The target was a lipoprotein from Gammaproteobacteria, with this sequence: MKKLLAVCVIGLASFLSGCGDDGIYGSYVNKQYGVKLDVQKDVIKFRDSVFTVKEWDESKKPVYIARTQNKDLGSWTFKIEKVKQGVVYQGAVFEKD

The starting antibody Fv, numbered sequentially along each chain, was: VH: QVQLVQSGAEVKKPGSSVKVSCKASGYTITNYGMSWVRQAPGQGLEWIGGILPLFGTTNYNAKFQGRVTITVDKSTTTAYMELSSLRSEDTAVYFCARNLIPDEDAPQDVWGQGTTVTVSS VL: DIQMTQSPSSLSASVGDRVTITCKASQSIDSKLAWYQQKPGKAPKFLIYAASNRASGVPDRFSGSGSGTDFTLTISSLQPEDFATYFCQQYYDFPLTFGQGTKLEIK

Every structure and outcome you will meet here came from computational prediction, and none was measured at the bench.

## Candidate 1: heavy D103A

Let's begin in CDR-H3, where heavy D103A underperformed in silico against the starting design, our template. The aspartate had hydrogen-bonded to target W76, Y89 and Q90. Alanine's methyl group could offer no such bonds, and no reliable binding pose emerged, which suggested that the starting loop leaned on that polar network.

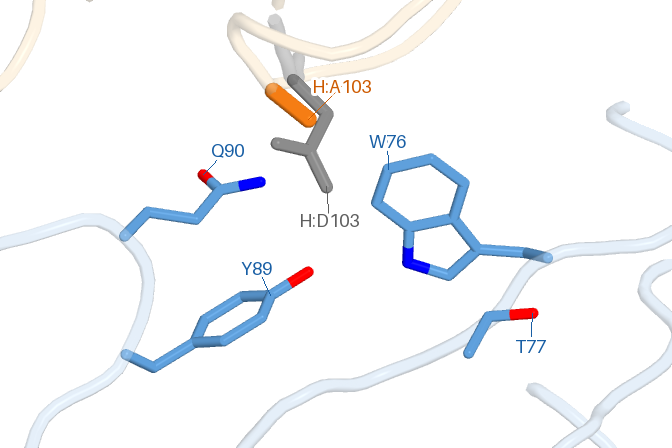
Heavy D103A beside target W76, T77, Y89 and Q90, with the old side chain gray, the new one orange and target residues blue. Only one of the repeated predictions is pictured each time, with dashes for its possible hydrogen bonds; the text counts only contacts that most of the models share.

## Candidate 2: heavy L54F

Over in CDR-H2, heavy L54F also underperformed. Leucine had rested against target Y33 and V35. The phenyl ring may have been harder to accommodate there, but the predicted complex was too uncertain to show where it went.

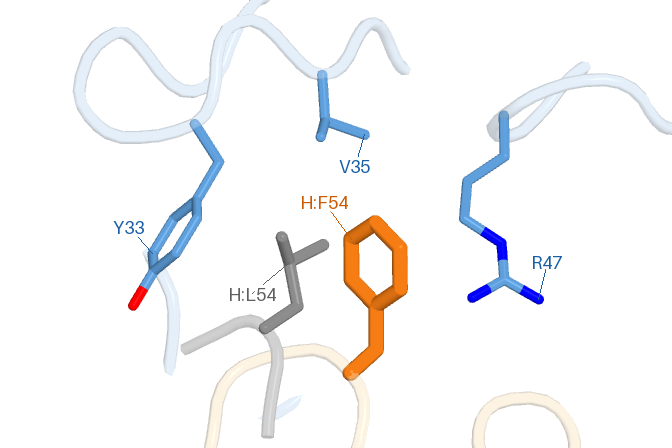
Heavy L54F with target Y33, V35 and R47.

## Candidate 3: heavy T30Q and F55M

Pairing heavy T30Q in CDR-H1 with heavy F55M in CDR-H2 gave a candidate that underperformed the template. The threonine had reached target R47 through a backbone hydrogen bond, while the phenylalanine had lain against target Y33, Q90, A92 and F94. You might suspect the loss of a ring from that largely hydrophobic patch, but with both substitutions present and no dependable pose, that remained a guess.

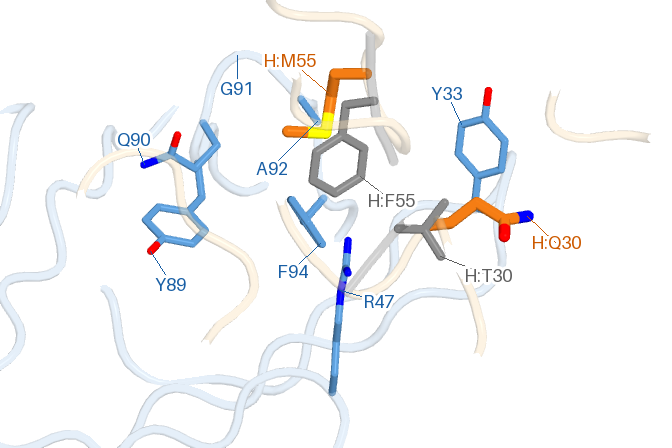
Heavy T30Q and F55M, with target residues including Y33, R47, Q90, A92 and F94.

## Candidate 4: heavy P102L and D103K

Back in CDR-H3, heavy P102L and D103K together underperformed in silico. The proline had touched target W76 and made a backbone hydrogen bond to target Q90, next to the aspartate's polar network. The antibody could no longer be placed with confidence. Loosening the loop or reversing the charge could each have been responsible.

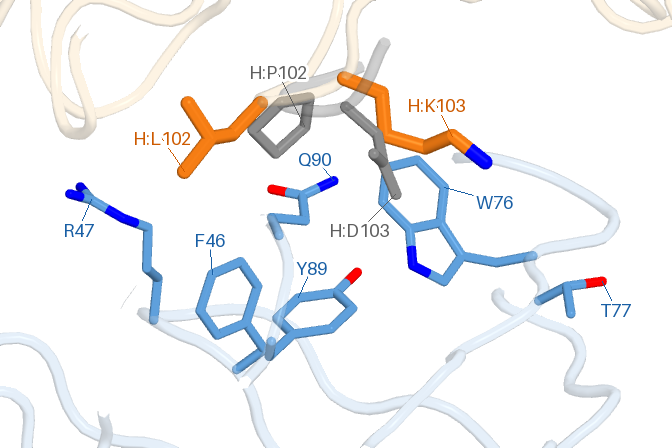
Heavy P102L and D103K among target F46, R47, W76, T77, Y89 and Q90.

## Candidate 5: heavy L52D and L54V

The CDR-H2 substitutions heavy L52D and L54V underperformed as well, leaving the starting design as the template. Heavy L52 had leaned on target Q90, and heavy L54 on target Y33 and V35. Charging one position and shortening the other plausibly eroded that packing, although there was no trustworthy structure to check.

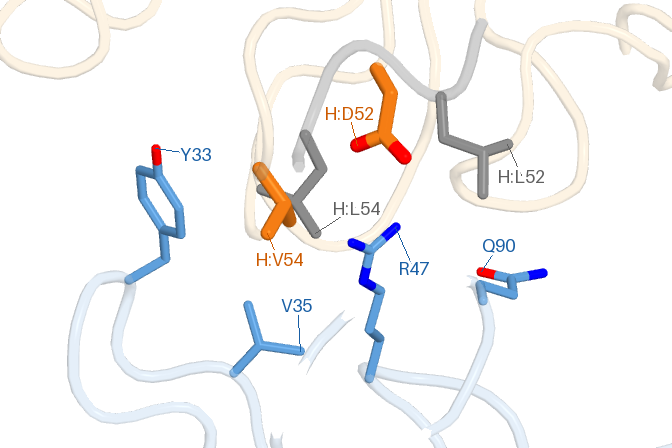
Heavy L52D and L54V near target Y33, V35, R47 and Q90.

## Candidate 6: heavy E104W

Heavy E104W, in CDR-H3, outperformed the template in silico by a wide margin and replaced it. The glutamate had made no lasting contact with the target, whereas tryptophan settled against target Q90. Meanwhile, heavy L54 traded target Y33 for R47. The likely lesson was that a broad, flat ring could make useful contact even with a polar residue such as glutamine.

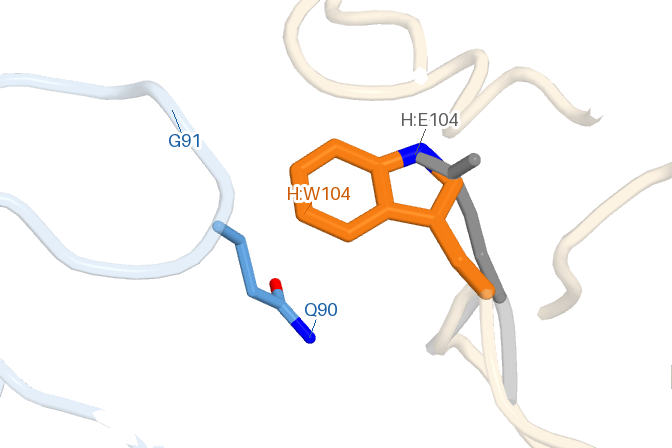
Heavy E104W beside target Q90 and G91.

## Candidate 7: heavy D103A and light K32E

Next, heavy D103A was combined with light K32E in CDR-L1. The pair outperformed the template, and both were carried forward.

The lysine had hydrogen-bonded to target T77. Glutamate bonded to both the side chain and backbone of that threonine, and also lay against target S75 and W76. Heavy A103 packed against target W76, heavy W104 added a backbone hydrogen bond to target Q90 and contact with G91, and heavy D105 gained a salt bridge to target K79. Heavy L54, F55 and P102 each gave up some packing.

Now, remember that heavy D103A had underperformed alone. With heavy W104 in place, however, the aspartate only grazed its former partners, so removing it probably cost less.

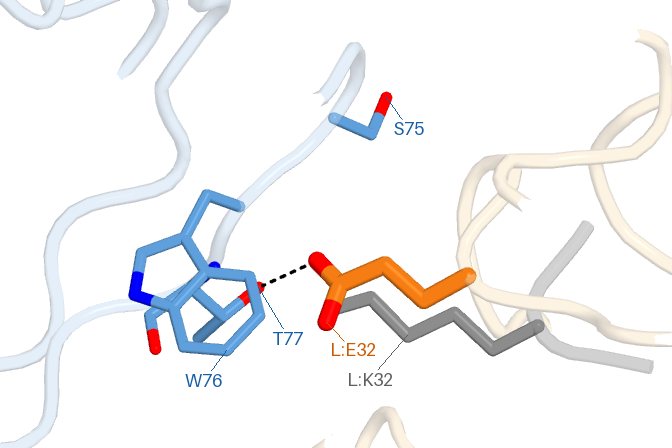
Light K32E with target S75, W76 and T77.

## Candidate 8: light E32K

The reversal, light E32K, underperformed badly in silico. The glutamate's hydrogen bonds and packing disappeared, and lysine merely brushed target S75 and T77. Because heavy A103 stayed in place, this isolated the light-chain glutamate as an important part of the template. Its carboxylate could accept a hydrogen bond from the target strand's backbone, which lysine's ammonium group could not, and that may have been the difference.

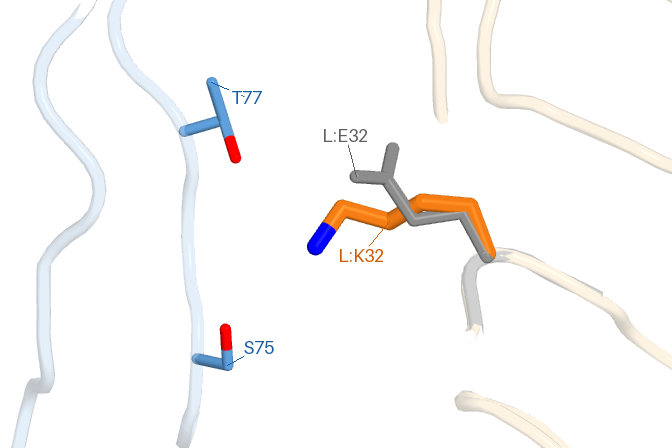
Light E32K near target S75 and T77, with the old binder laid onto the new pose.

## Candidate 9: heavy W104V

With heavy W104V, the design underperformed the template. Valine preserved the backbone hydrogen bond to target Q90 but lost the packing against Q90 and G91, while heavy L54 picked up contact with target R47. Apparently the backbone bond was only part of this position's contribution, and a small branched side chain could not supply the rest.

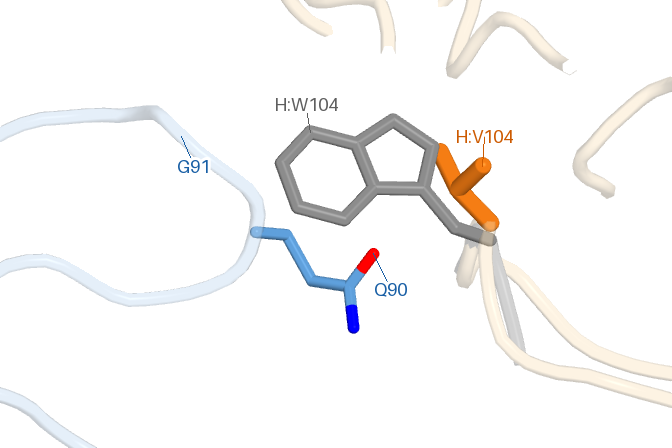
Heavy W104V with target Q90 and G91.

## Candidate 10: heavy D105I

One step along CDR-H3, heavy D105I underperformed by a large margin. Aspartate had provided a salt bridge to target K79 and a hydrogen bond to Q90; isoleucine only skimmed target W76 and Q90. Notice that light D93 took up a salt bridge with target K79, yet this did not rescue the candidate. The particular polar contacts of heavy D105 seemed to matter.

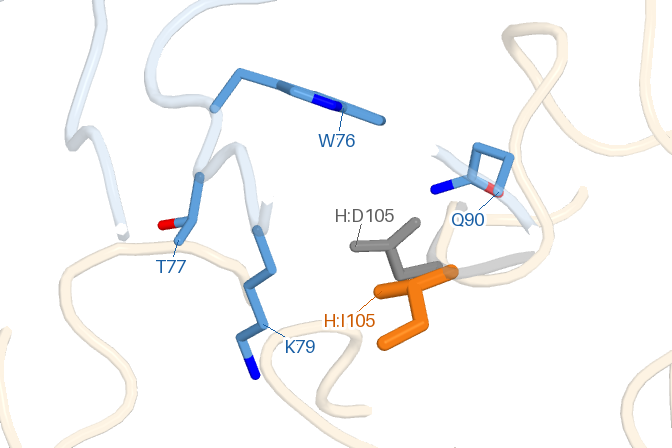
Heavy D105I among target W76, T77, K79 and Q90.

## Candidate 11: heavy T57K and A103M

Heavy T57K in CDR-H2, together with heavy A103M in CDR-H3, greatly underperformed in silico. Lysine stayed against target G91 but lost threonine's hydrogen bond to the backbone of target Q90. Methionine reached beyond target W76 to F46, Y89 and Q90, while the salt bridge from heavy D105 to target K79 vanished. Extra packing apparently failed to repay the lost polar contacts, though neither substitution could be blamed individually.

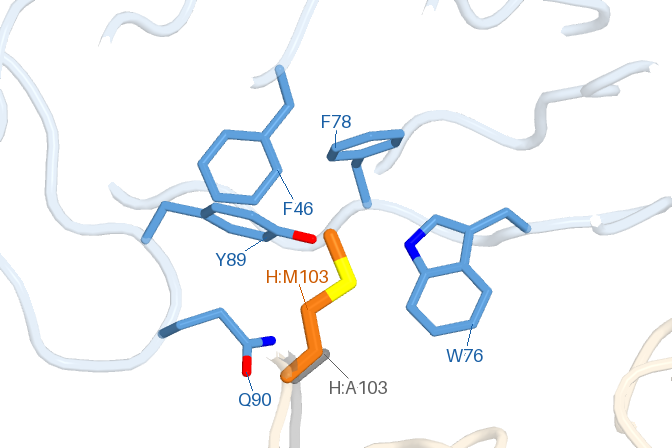
Heavy A103M with target F46, W76, F78, Y89 and Q90.

## Candidate 12: heavy F55I and W104T

Heavy F55I and W104T, which took aromatic rings out of CDR-H2 and CDR-H3, underperformed severely. The phenylalanine had covered target N30, Y33, V35, A92 and F94, and the tryptophan had covered target Q90 and G91. The prediction no longer settled on a convincing complex, perhaps because the smaller side chains left too much of both patches bare.

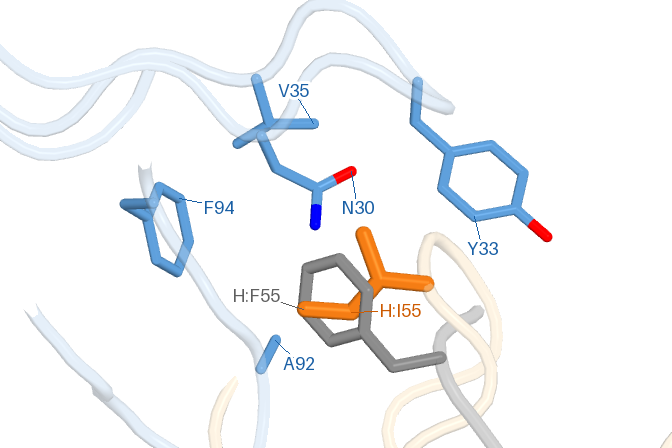
Heavy F55I beside target N30, Y33, V35, A92 and F94.

## Candidate 13: heavy W104Y

What about a different ring? Heavy W104Y underperformed the template by a long way. Tyrosine kept the backbone hydrogen bond and packing with target Q90, and even added a bond to that residue's backbone, while light D30 gained one to target S75. Contact with target G91 was lost, but valine had lost that too at a smaller cost, so the contacts did not explain the size of this drop.

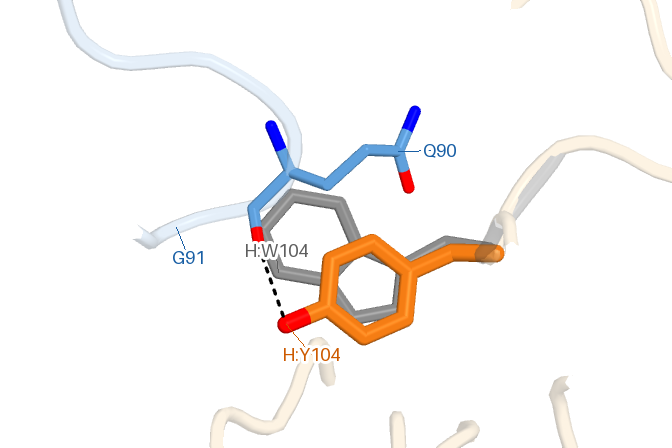
Heavy W104Y next to target Q90 and G91.

## Candidate 14: heavy P102D and light F94L

Heavy P102D in CDR-H3 and light F94L in CDR-L3 jointly outperformed in silico, and this candidate became the template. Where proline had scarcely reached target F46 and R47, aspartate formed a salt bridge with R47. Light position 94 had no consistent target contact before or after. The new charge pair was therefore the more visible explanation, but neither substitution was tested alone.

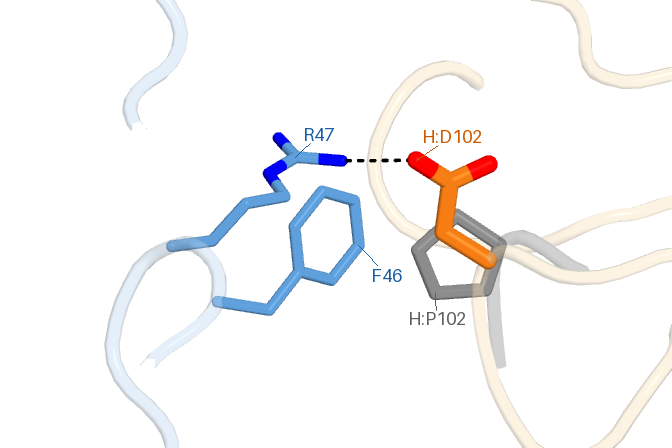
Heavy P102D with target F46 and R47.

## Candidate 15: heavy W104D and light N53M

Combining heavy W104D with light N53M, in CDR-L2, produced a design that underperformed sharply. Aspartate retained the backbone hydrogen bond to target Q90 but none of tryptophan's packing. Methionine, like the asparagine before it, only brushed the target around D72, L73 and G74. Elsewhere, light D93 gained a salt bridge to target K79, and light E32 lost packing against target T77. The missing ring was the natural suspect, given the other replacements at heavy 104.

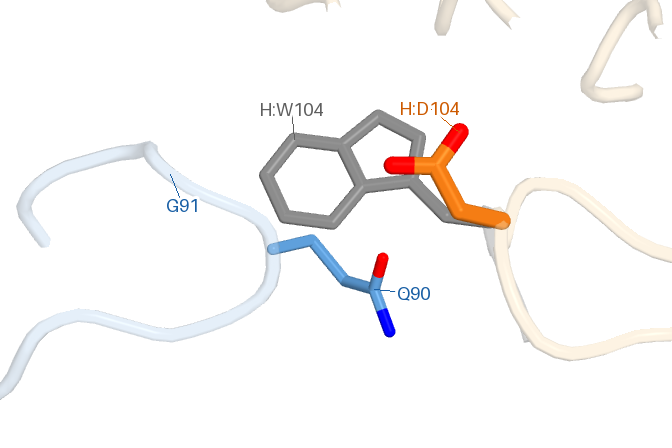
Heavy W104D near target Q90 and G91.

## Candidate 16: heavy L54F and light D30E

Heavy L54F returned alongside light D30E in CDR-L1, and the pair underperformed. Phenylalanine extended leucine's contact with target Y33 to V35 and R47. On the light chain, aspartate had made salt bridges to target K54 and R67 and a hydrogen bond to S75, while the longer glutamate engaged only R67. Either change could have hurt, and heavy L54F had already underperformed by itself in the starting design.

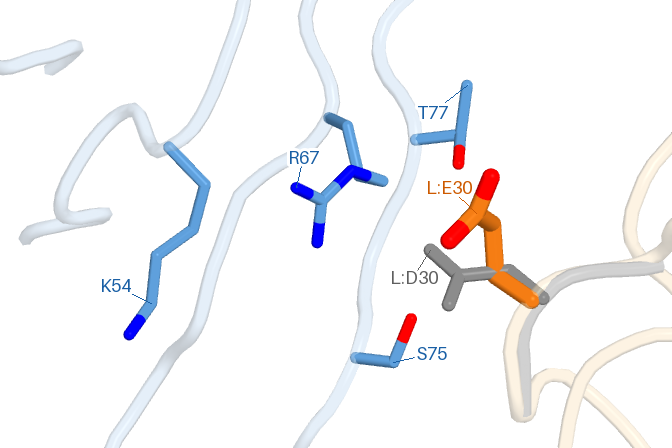
Light D30E among target K54, R67, S75 and T77.

## Candidate 17: heavy N31E and light D30W

Heavy N31E in CDR-H1 with light D30W roughly matched the template in silico, and the pair was not kept. The asparagine's hydrogen bond to target R47 dwindled to a glancing contact. Tryptophan lay against target R67 in place of aspartate's salt bridges and hydrogen bond, and light E32 gained a bond to the backbone of target W76. Gains may have offset losses, or those lost polar contacts may have counted for little.

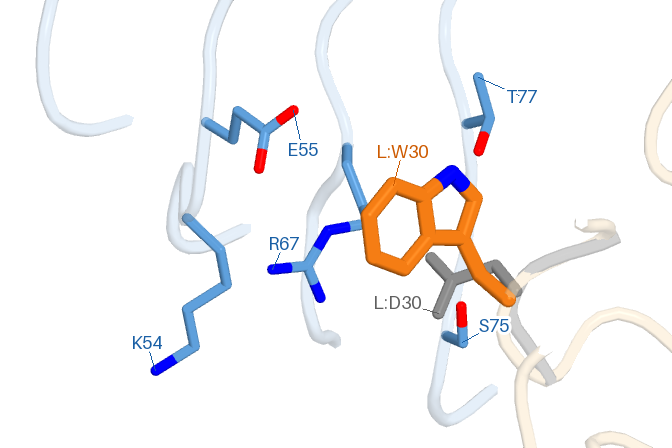
Light D30W with target K54, E55, R67, S75 and T77.

## Candidate 18: light S31Y

Light S31Y, also in CDR-L1, came out about level with the template, which stayed unchanged. Tyrosine packed against target S75, which serine had hardly reached, but light D30 lost its salt bridge to target K54. The larger side chain thus brought no clear gain in predicted binding.

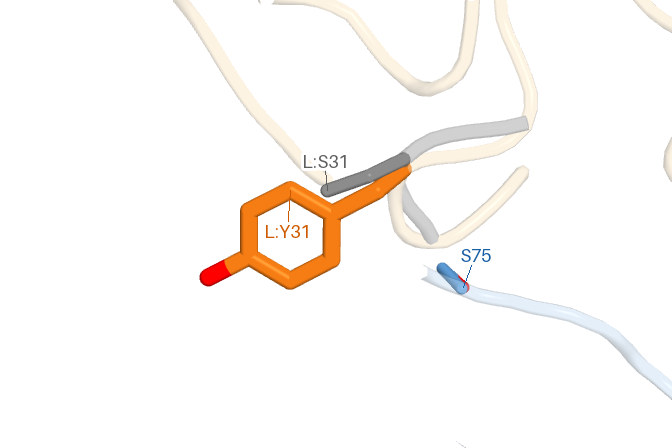
Light S31Y beside target S75.

## What the predictions favored

So where did we end up? The best design was candidate 14, carrying heavy P102D, D103A and E104W with light K32E and F94L. It far outperformed the starting antibody in silico, and its interface was predicted with confidence.

Its sequence was: VH: QVQLVQSGAEVKKPGSSVKVSCKASGYTITNYGMSWVRQAPGQGLEWIGGILPLFGTTNYNAKFQGRVTITVDKSTTTAYMELSSLRSEDTAVYFCARNLIDAWDAPQDVWGQGTTVTVSS VL: DIQMTQSPSSLSASVGDRVTITCKASQSIDSELAWYQQKPGKAPKFLIYAASNRASGVPDRFSGSGSGTDFTLTISSLQPEDFATYFCQQYYDLPLTFGQGTKLEIK

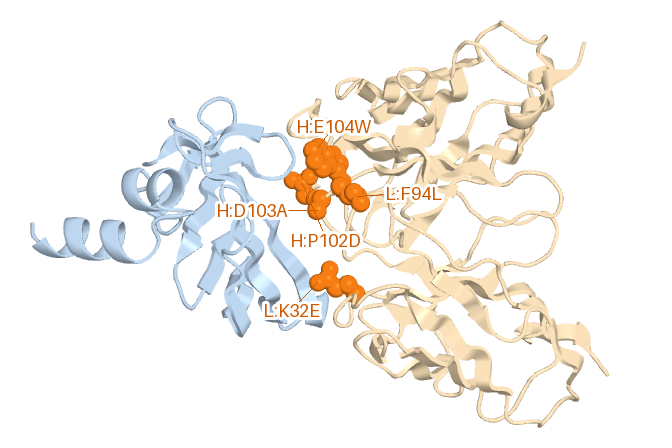
The whole final complex, with the target pale blue, the binder pale orange and side chains that differ from the start as orange spheres.

The clearest preferences were for tryptophan at heavy 104 against target Q90 and G91, aspartate at heavy 105 reaching target K79 and Q90, and glutamate at light 32 along the target strand from S75 to T77. Each was supported by single substitutions.

With less certainty, since the evidence came from paired changes, the predictions favored an aromatic ring at heavy 55 on the patch around target Y33 and F94, threonine at heavy 57 bonding to the backbone of target Q90, and an acid at heavy 102 facing target R47. Leucine remained the preferred residue at heavy 54. A small alanine at heavy 103 sat well against target W76 once heavy W104 and light E32 were present, while light 30 and 31 could tolerate large aromatics.

As for what to avoid, the predictions argued against replacing heavy W104, even with tyrosine, against putting a hydrophobic isoleucine at heavy 105, and against restoring the positive charge at light 32. They favored added bulk at heavy 104, where a side chain had been idle, and did not reward it in candidates that also gave up existing polar contacts.